# Design review: a nanobody against an Acinetobacter Lar-family protein

The surface covered in this work belongs to a Lar-family restriction alleviation protein from Acinetobacter, possibly a single domain of it. It combines cysteine-bearing loops, short strands, the end of a helix and a polar C-terminal tail.

Target sequence: MNNFYDPCLELKPCPFCGGEAGIARIGNSHTREYVVQIGCRMFGCTVNLRVGAPKGHATSEWVDGKAIEKWNKRVEEQSHEE

Starting nanobody (VHH): QVQLQESGGGLVQPGGSLRLSCIASGRISSDDPMGWFRQVPGKERTFVSGISLRYGTAYYVNSVKGRFTISRDRAKNTVYLQMNSLKPEDTAVYYCAALSISTLTMYWGQGTQVTVSS

All structures and binding changes here were predicted computationally, and none was confirmed by measurement. Residues are numbered sequentially along each chain, not by an antibody scheme. Every mutation was in the binder, and each mutant was built from and compared with the current lead. The first lead was the starting nanobody, which had no reliable pose on the target.

## L99→I/M106→I

L99→I/M106→I lowered predicted affinity. Both CDR3 positions stayed hydrophobic but became β-branched, which restricts how a side chain can pack. Neither lead nor mutant docked convincingly, so contacts could not explain the loss.

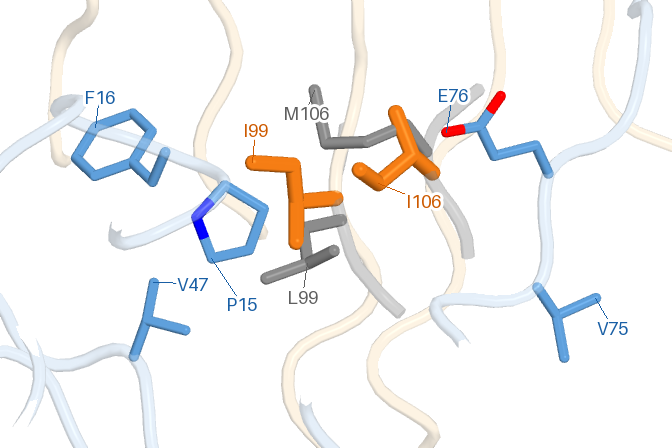
L99→I/M106→I is shown with target P15, F16, V47, V75 and E76, with old side chains gray, new ones orange and target residues blue. Here and below, any dashes link polar atoms that lie close in one sampled model; the description keeps to bonds found in a majority of the models.

## Y55→L/M106→Y

Predicted affinity for Y55→L/M106→Y was compromised. The pair removed an aromatic ring from CDR2 and added one to CDR3, and the binder's placement stayed uncertain.

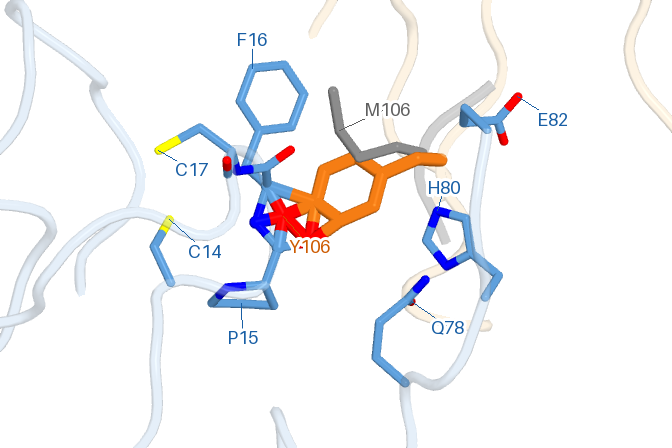
M106→Y is shown with target P15, F16, C17 and Q78, the old binder overlaid on the new pose.

## L99→N

When L99→N was modeled, the complex was destabilized. An amide replaced a similarly sized hydrocarbon in CDR3. The position may prefer a nonpolar side chain, but there was no dependable pose to check that against.

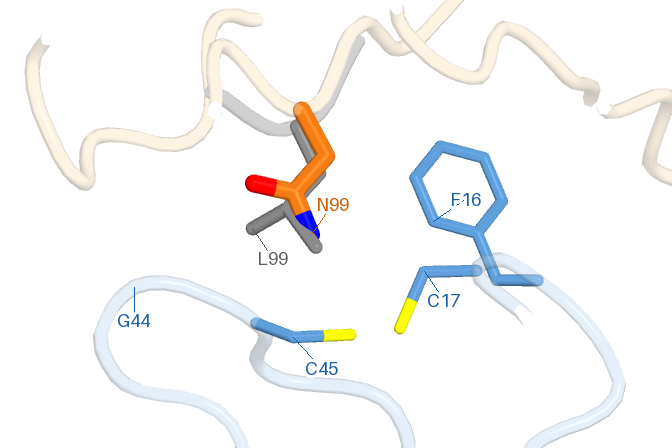
L99→N is shown with target F16, C17, G44 and C45, the old binder overlaid on the new pose.

## Y59→H

The predicted binding call for Y59→H was a loss. Histidine gave this CDR2 position a smaller, more polar ring, and no trustworthy interface emerged.

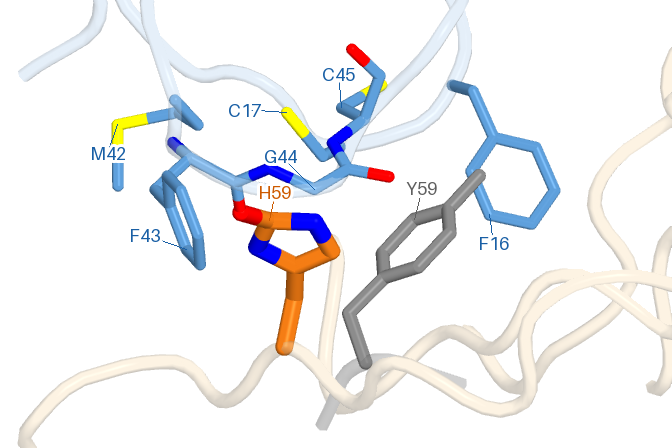
Y59→H is shown with target F16, C17, F43, G44 and C45.

## L99→M/I101→Y

L99→M/I101→Y was predicted to weaken binding. CDR3 traded two branched side chains for a flexible thioether and a bulky phenol, without settling on a site.

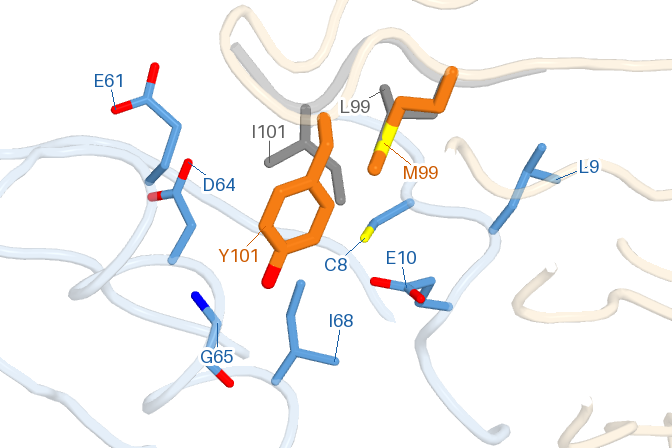
L99→M/I101→Y is shown with target L9, E10, E61 and I68, the old binder overlaid on the new pose.

## G35→N/Y59→F

Expected affinity fell with G35→N/Y59→F. CDR1 gained an amide where it had no side chain, and CDR2 lost a hydroxyl. With docking still unresolved, neither could be singled out.

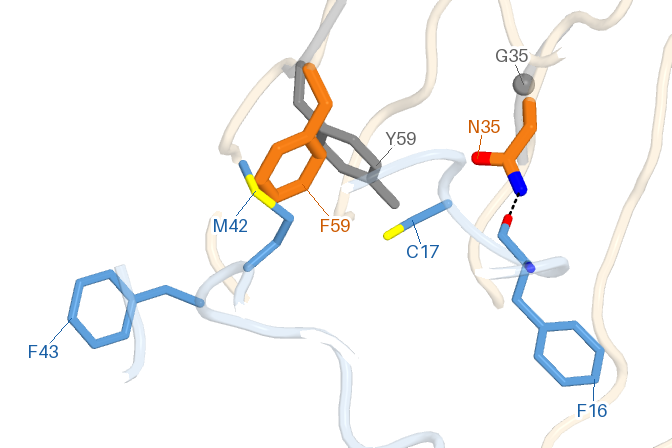
G35→N/Y59→F is shown with target F16, C17, M42 and F43, the old binder overlaid on the new pose.

## G35→R/Y55→S/T57→I

Modeling G35→R/Y55→S/T57→I gave a less stable complex. It put a long cation in CDR1, while CDR2 lost a ring and gained a hydrophobic branch. The pose was again too doubtful to interpret.

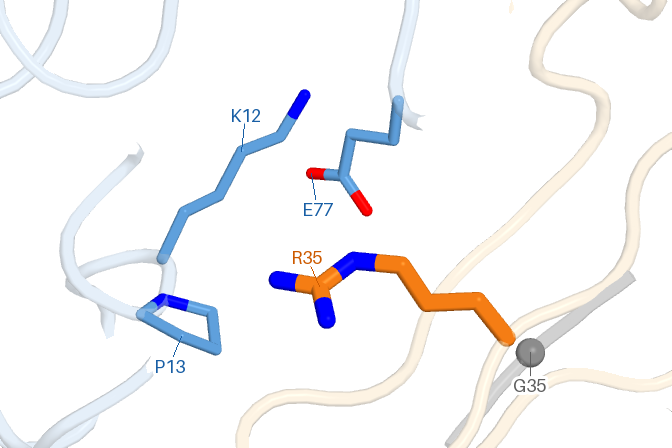
G35→R is shown with target K12, P13 and E77, the old binder overlaid on the new pose.

## G35→S/S102→D

G35→S/S102→D came out as a predicted loss. It added a small hydroxyl side chain to CDR1 and a negative charge to CDR3, with no reliable contacts to show which mattered.

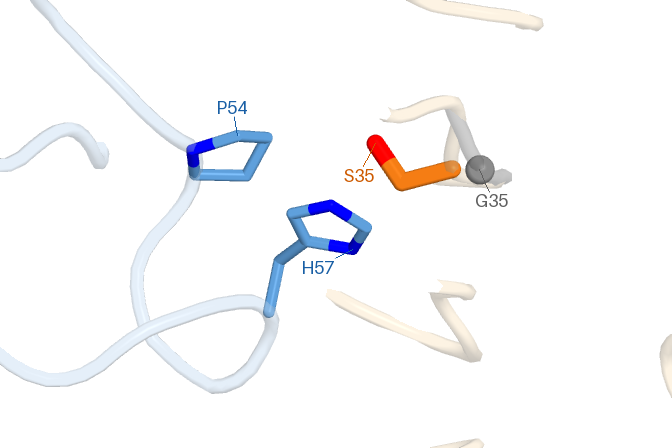
G35→S is shown with target P54 and H57, the old binder overlaid on the new pose.

## P33→W/Y59→M/Y107→K

P33→W/Y59→M/Y107→K reduced computed affinity. CDR1 gained a large indole, while CDR2 and CDR3 each lost a tyrosine. The binding mode remained undefined.

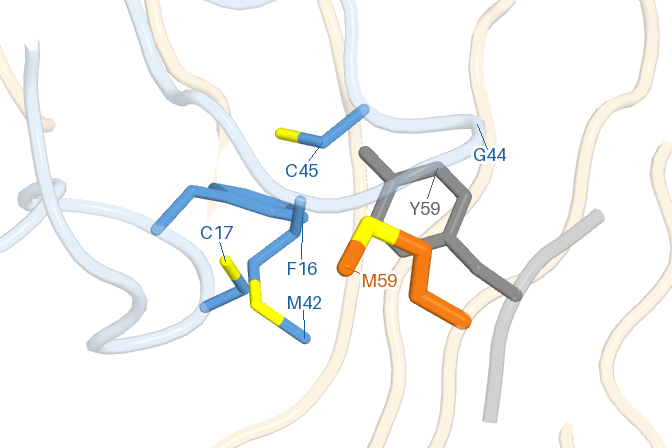
Y59→M is shown with target F16, C17, M42, G44 and C45.

## G35→D/S52→T

Predicted affinity was poorer for G35→D/S52→T, which added a carboxylate to CDR1 and a methyl group to CDR2 and yielded no credible pose. Every replacement of G35 so far had fared worse, though always alongside another mutation.

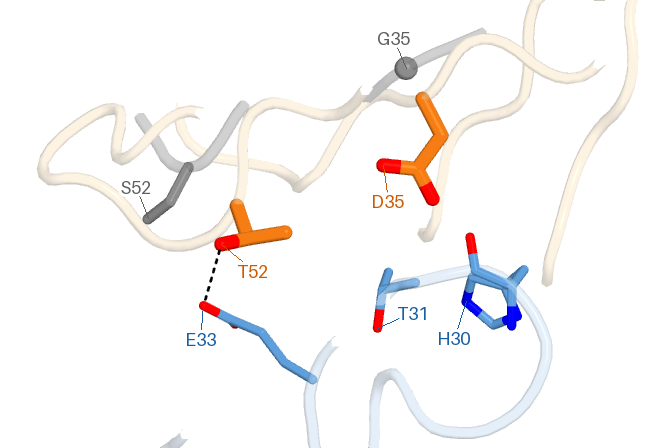
G35→D/S52→T is shown with target H30, T31 and E33, the old binder overlaid on the new pose.

## Y55→W/L104→M/Y107→N

When Y55→W/L104→M/Y107→N was modeled, the complex was stabilized, and this mutant became the current lead. A defined pose appeared for the first time, with M104 in CDR3 resting against target P15 and W71. Neither W55 in CDR2 nor N107 in CDR3 touched the target consistently.

Methionine is unbranched and can bend to fit proline and tryptophan rings. That made M104 a plausible source of the gain, although it was not tested alone. All three mutations were carried forward.

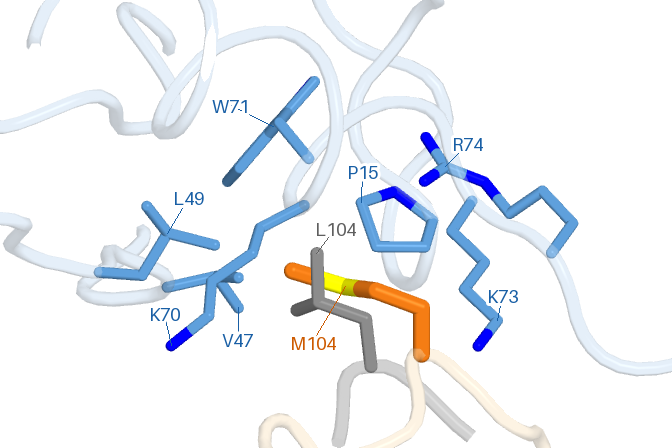
L104→M is shown with target P15, L49, K70 and W71.

## M104→D/N107→K

The predicted binding call for M104→D/N107→K was a large loss. M104 had packed against target P15 and W71, N107 had lacked a steady partner, and the mutant no longer held a reliable pose. Aspartate is short and costly to strip of water, so it probably suited that nonpolar patch badly. The lysine may also have contributed.

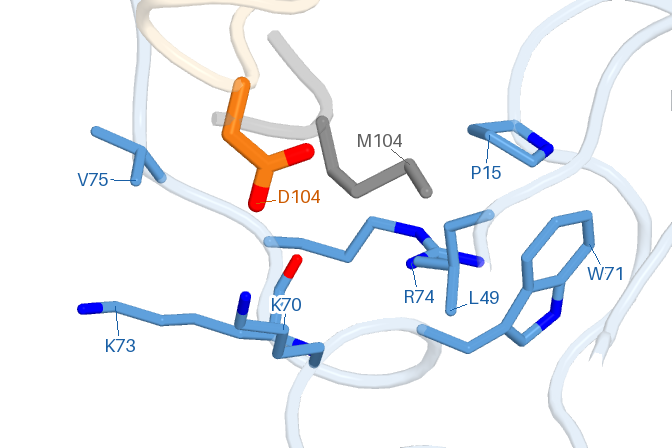
M104→D is shown with target P15, L49, K70 and W71, the mutant overlaid on the earlier pose.

## P33→Y

P33→Y raised predicted affinity and joined the current lead. In CDR1, proline had packed against target F16 and V47. Tyrosine kept both contacts, reached target T46 and hydrogen-bonded to its backbone.

Other binder residues adjusted: T57 met target T46, Y59 shifted from target F16 to C17, and I101 moved from target V47 to L49. This single mutation earned the credit, probably because tyrosine can both cover hydrophobic surface and satisfy an exposed backbone group.

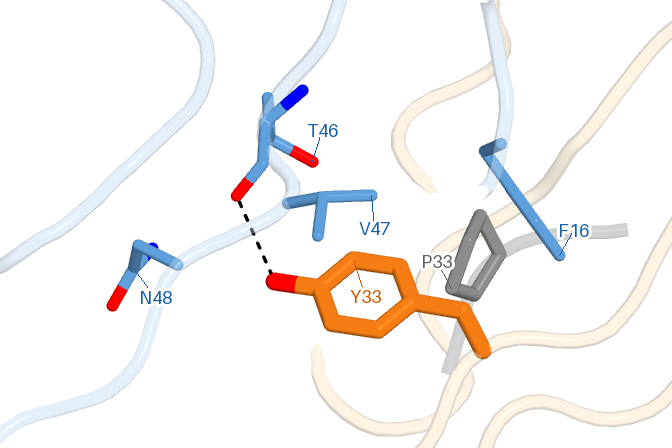
P33→Y is shown with target F16, T46, V47 and N48.

## W55→Y/Y59→N

Predicted affinity for W55→Y/Y59→N was severely compromised. Position 55 made no steady contact with either ring. Y59 had lain across target C17, F43, G44 and C45, whereas asparagine reached only G44 and C45.

CDR3 also loosened: M104 lost its backbone hydrogen bond to target V75, and T105 came away from target V75 and E77. The broad ring at 59 may have helped seat the whole binder, though an indirect effect of position 55 could not be excluded.

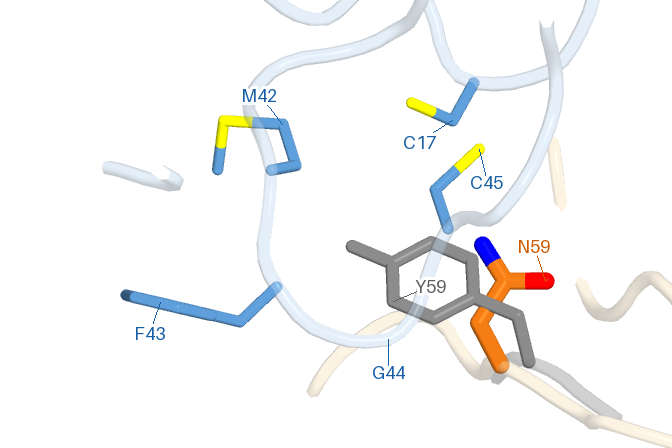
Y59→N is shown with target C17, F43, G44 and C45.

## A58→S/M106→R

The modeled complex grew more stable with A58→S/M106→R, and both mutations entered the current lead. Position 58 in CDR2 only grazed target G44, before and after. In CDR3, M106 had packed on target F16 and formed backbone hydrogen bonds with target V75 and E77.

Arginine kept those bonds and gave up the F16 contact. It gained packing and a salt bridge with target E76, plus a hydrogen bond to the backbone of target P15. Elsewhere, binder Y33 added a hydrogen bond to target T46, framework Q110 bonded to the backbone of target S79, and binder T57 left T46. Arginine's ability to reach both an acid and a carbonyl was the likelier explanation, but it was not isolated from S58.

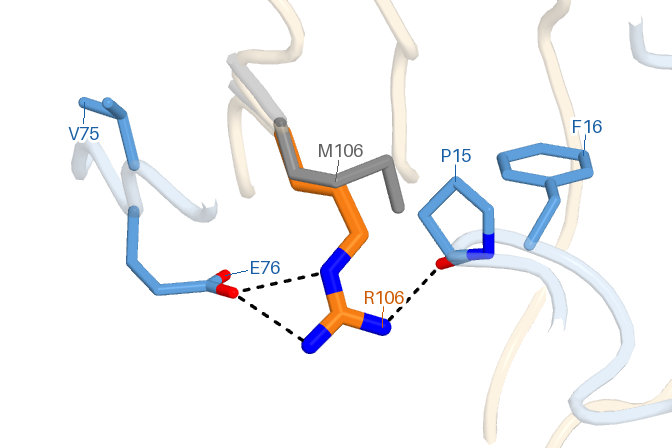
M106→R is shown with target P15, F16, V75 and E76.

## G35→A/G50→K/R106→K

G35→A/G50→K/R106→K was called a large loss in predicted binding. G35 in CDR1 and G50 in CDR2 had each just brushed target F16, while R106 had engaged target P15 and V75 to E77. The mutant could not be placed with confidence.

Side chains at the two glycines may have crowded F16. Lysine at 106 also kept the charge without arginine's broad hydrogen-bonding group, and these effects could not be separated.

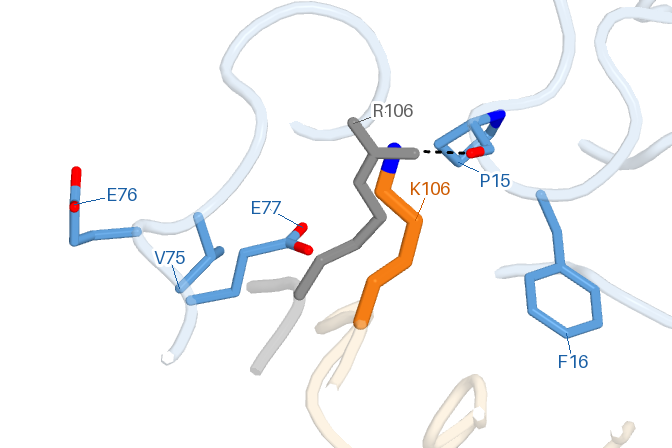
R106→K is shown with target P15, F16, V75, E76 and E77.

## Y33→L/G35→A/G50→Y

Y33→L/G35→A/G50→Y sharply lowered predicted affinity, and the pose again became unreliable. Y33 had packed on target F16, T46 and V47 and hydrogen-bonded to the latter two, which a leucine side chain cannot do. Both glycines beside target F16 were also replaced, so crowding was again a possible cause.

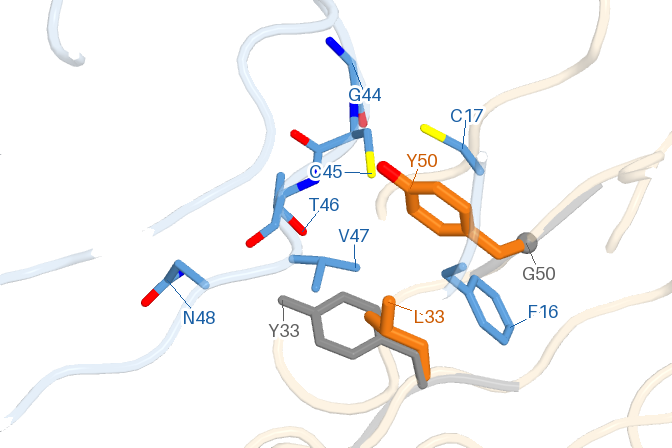
Y33→L and G50→Y are shown with target F16, C17, T46 and V47, the mutant overlaid on the earlier pose.

## N107→G

Predicted affinity for N107→G was essentially unaltered. Asparagine and glycine both made only glancing contact with target E77, suggesting that this CDR3 side chain added little. The current lead kept N107.

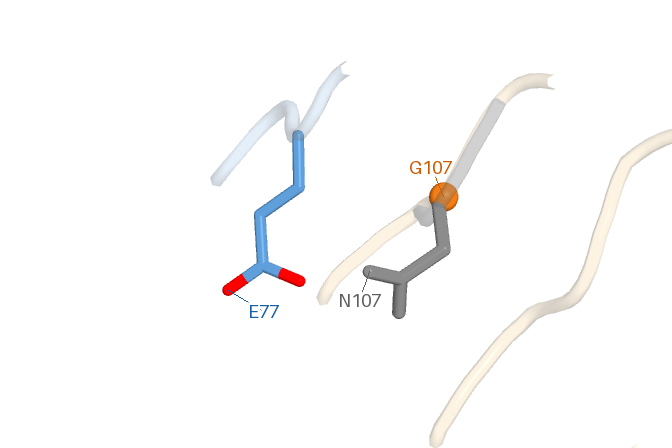
N107→G is shown with target E77.

## The resulting design

The best design was the lead established by A58→S/M106→R. It carried P33→Y/Y55→W/A58→S/L104→M/M106→R/Y107→N, had a confidently modeled interface, and was predicted to bind far better than the start.

Final sequence: QVQLQESGGGLVQPGGSLRLSCIASGRISSDDYMGWFRQVPGKERTFVSGISLRWGTSYYVNSVKGRFTISRDRAKNTVYLQMNSLKPEDTAVYYCAALSISTMTRNWGQGTQVTVSS

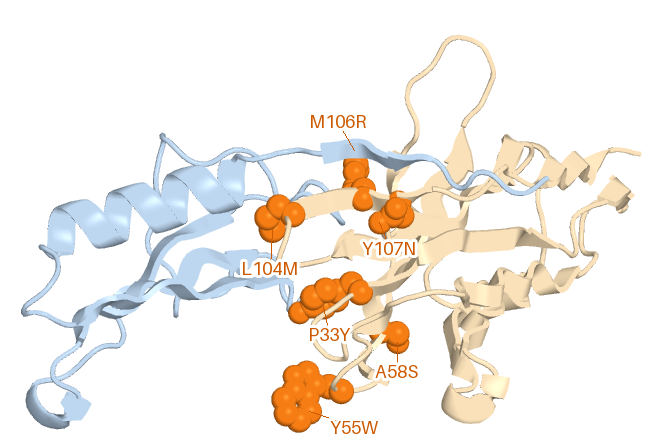
The whole final complex is shown with the target pale blue, the binder pale orange and side chains that differ from the start as orange spheres.

## What the target wants

The predictions favored hydrophobic cover around target P15 and F16. Binder L99 packed on both, framework F37 and F47 met F16, and I101 covered nearby target L49. Position 104 was best served by a flexible nonpolar side chain, with methionine touching target P15, L49, K70 and W71.

Tyrosine was favored at two binder positions. Y33, the only gain traced to a single mutation, combined packing with hydrogen bonds at target T46 and V47. Y59 covered target C17, G44 and C45.

The models also favored strand-like pairing, with the backbones of binder M104, R106 and W108 bonded along target V75, E77 and S79. Arginine at 106 added the salt bridge to target E76, and framework Q3, L4, G109 and Q110 held the target's tail. Positions 55, 58 and 107 made little direct contact.

The predictions argued against a charge at 104, smaller or more polar residues at 59, asparagine at 99, losing Y33 or R106, and filling the space at G35 and G50. Most of these warnings came from combined mutations, so each remained an inference.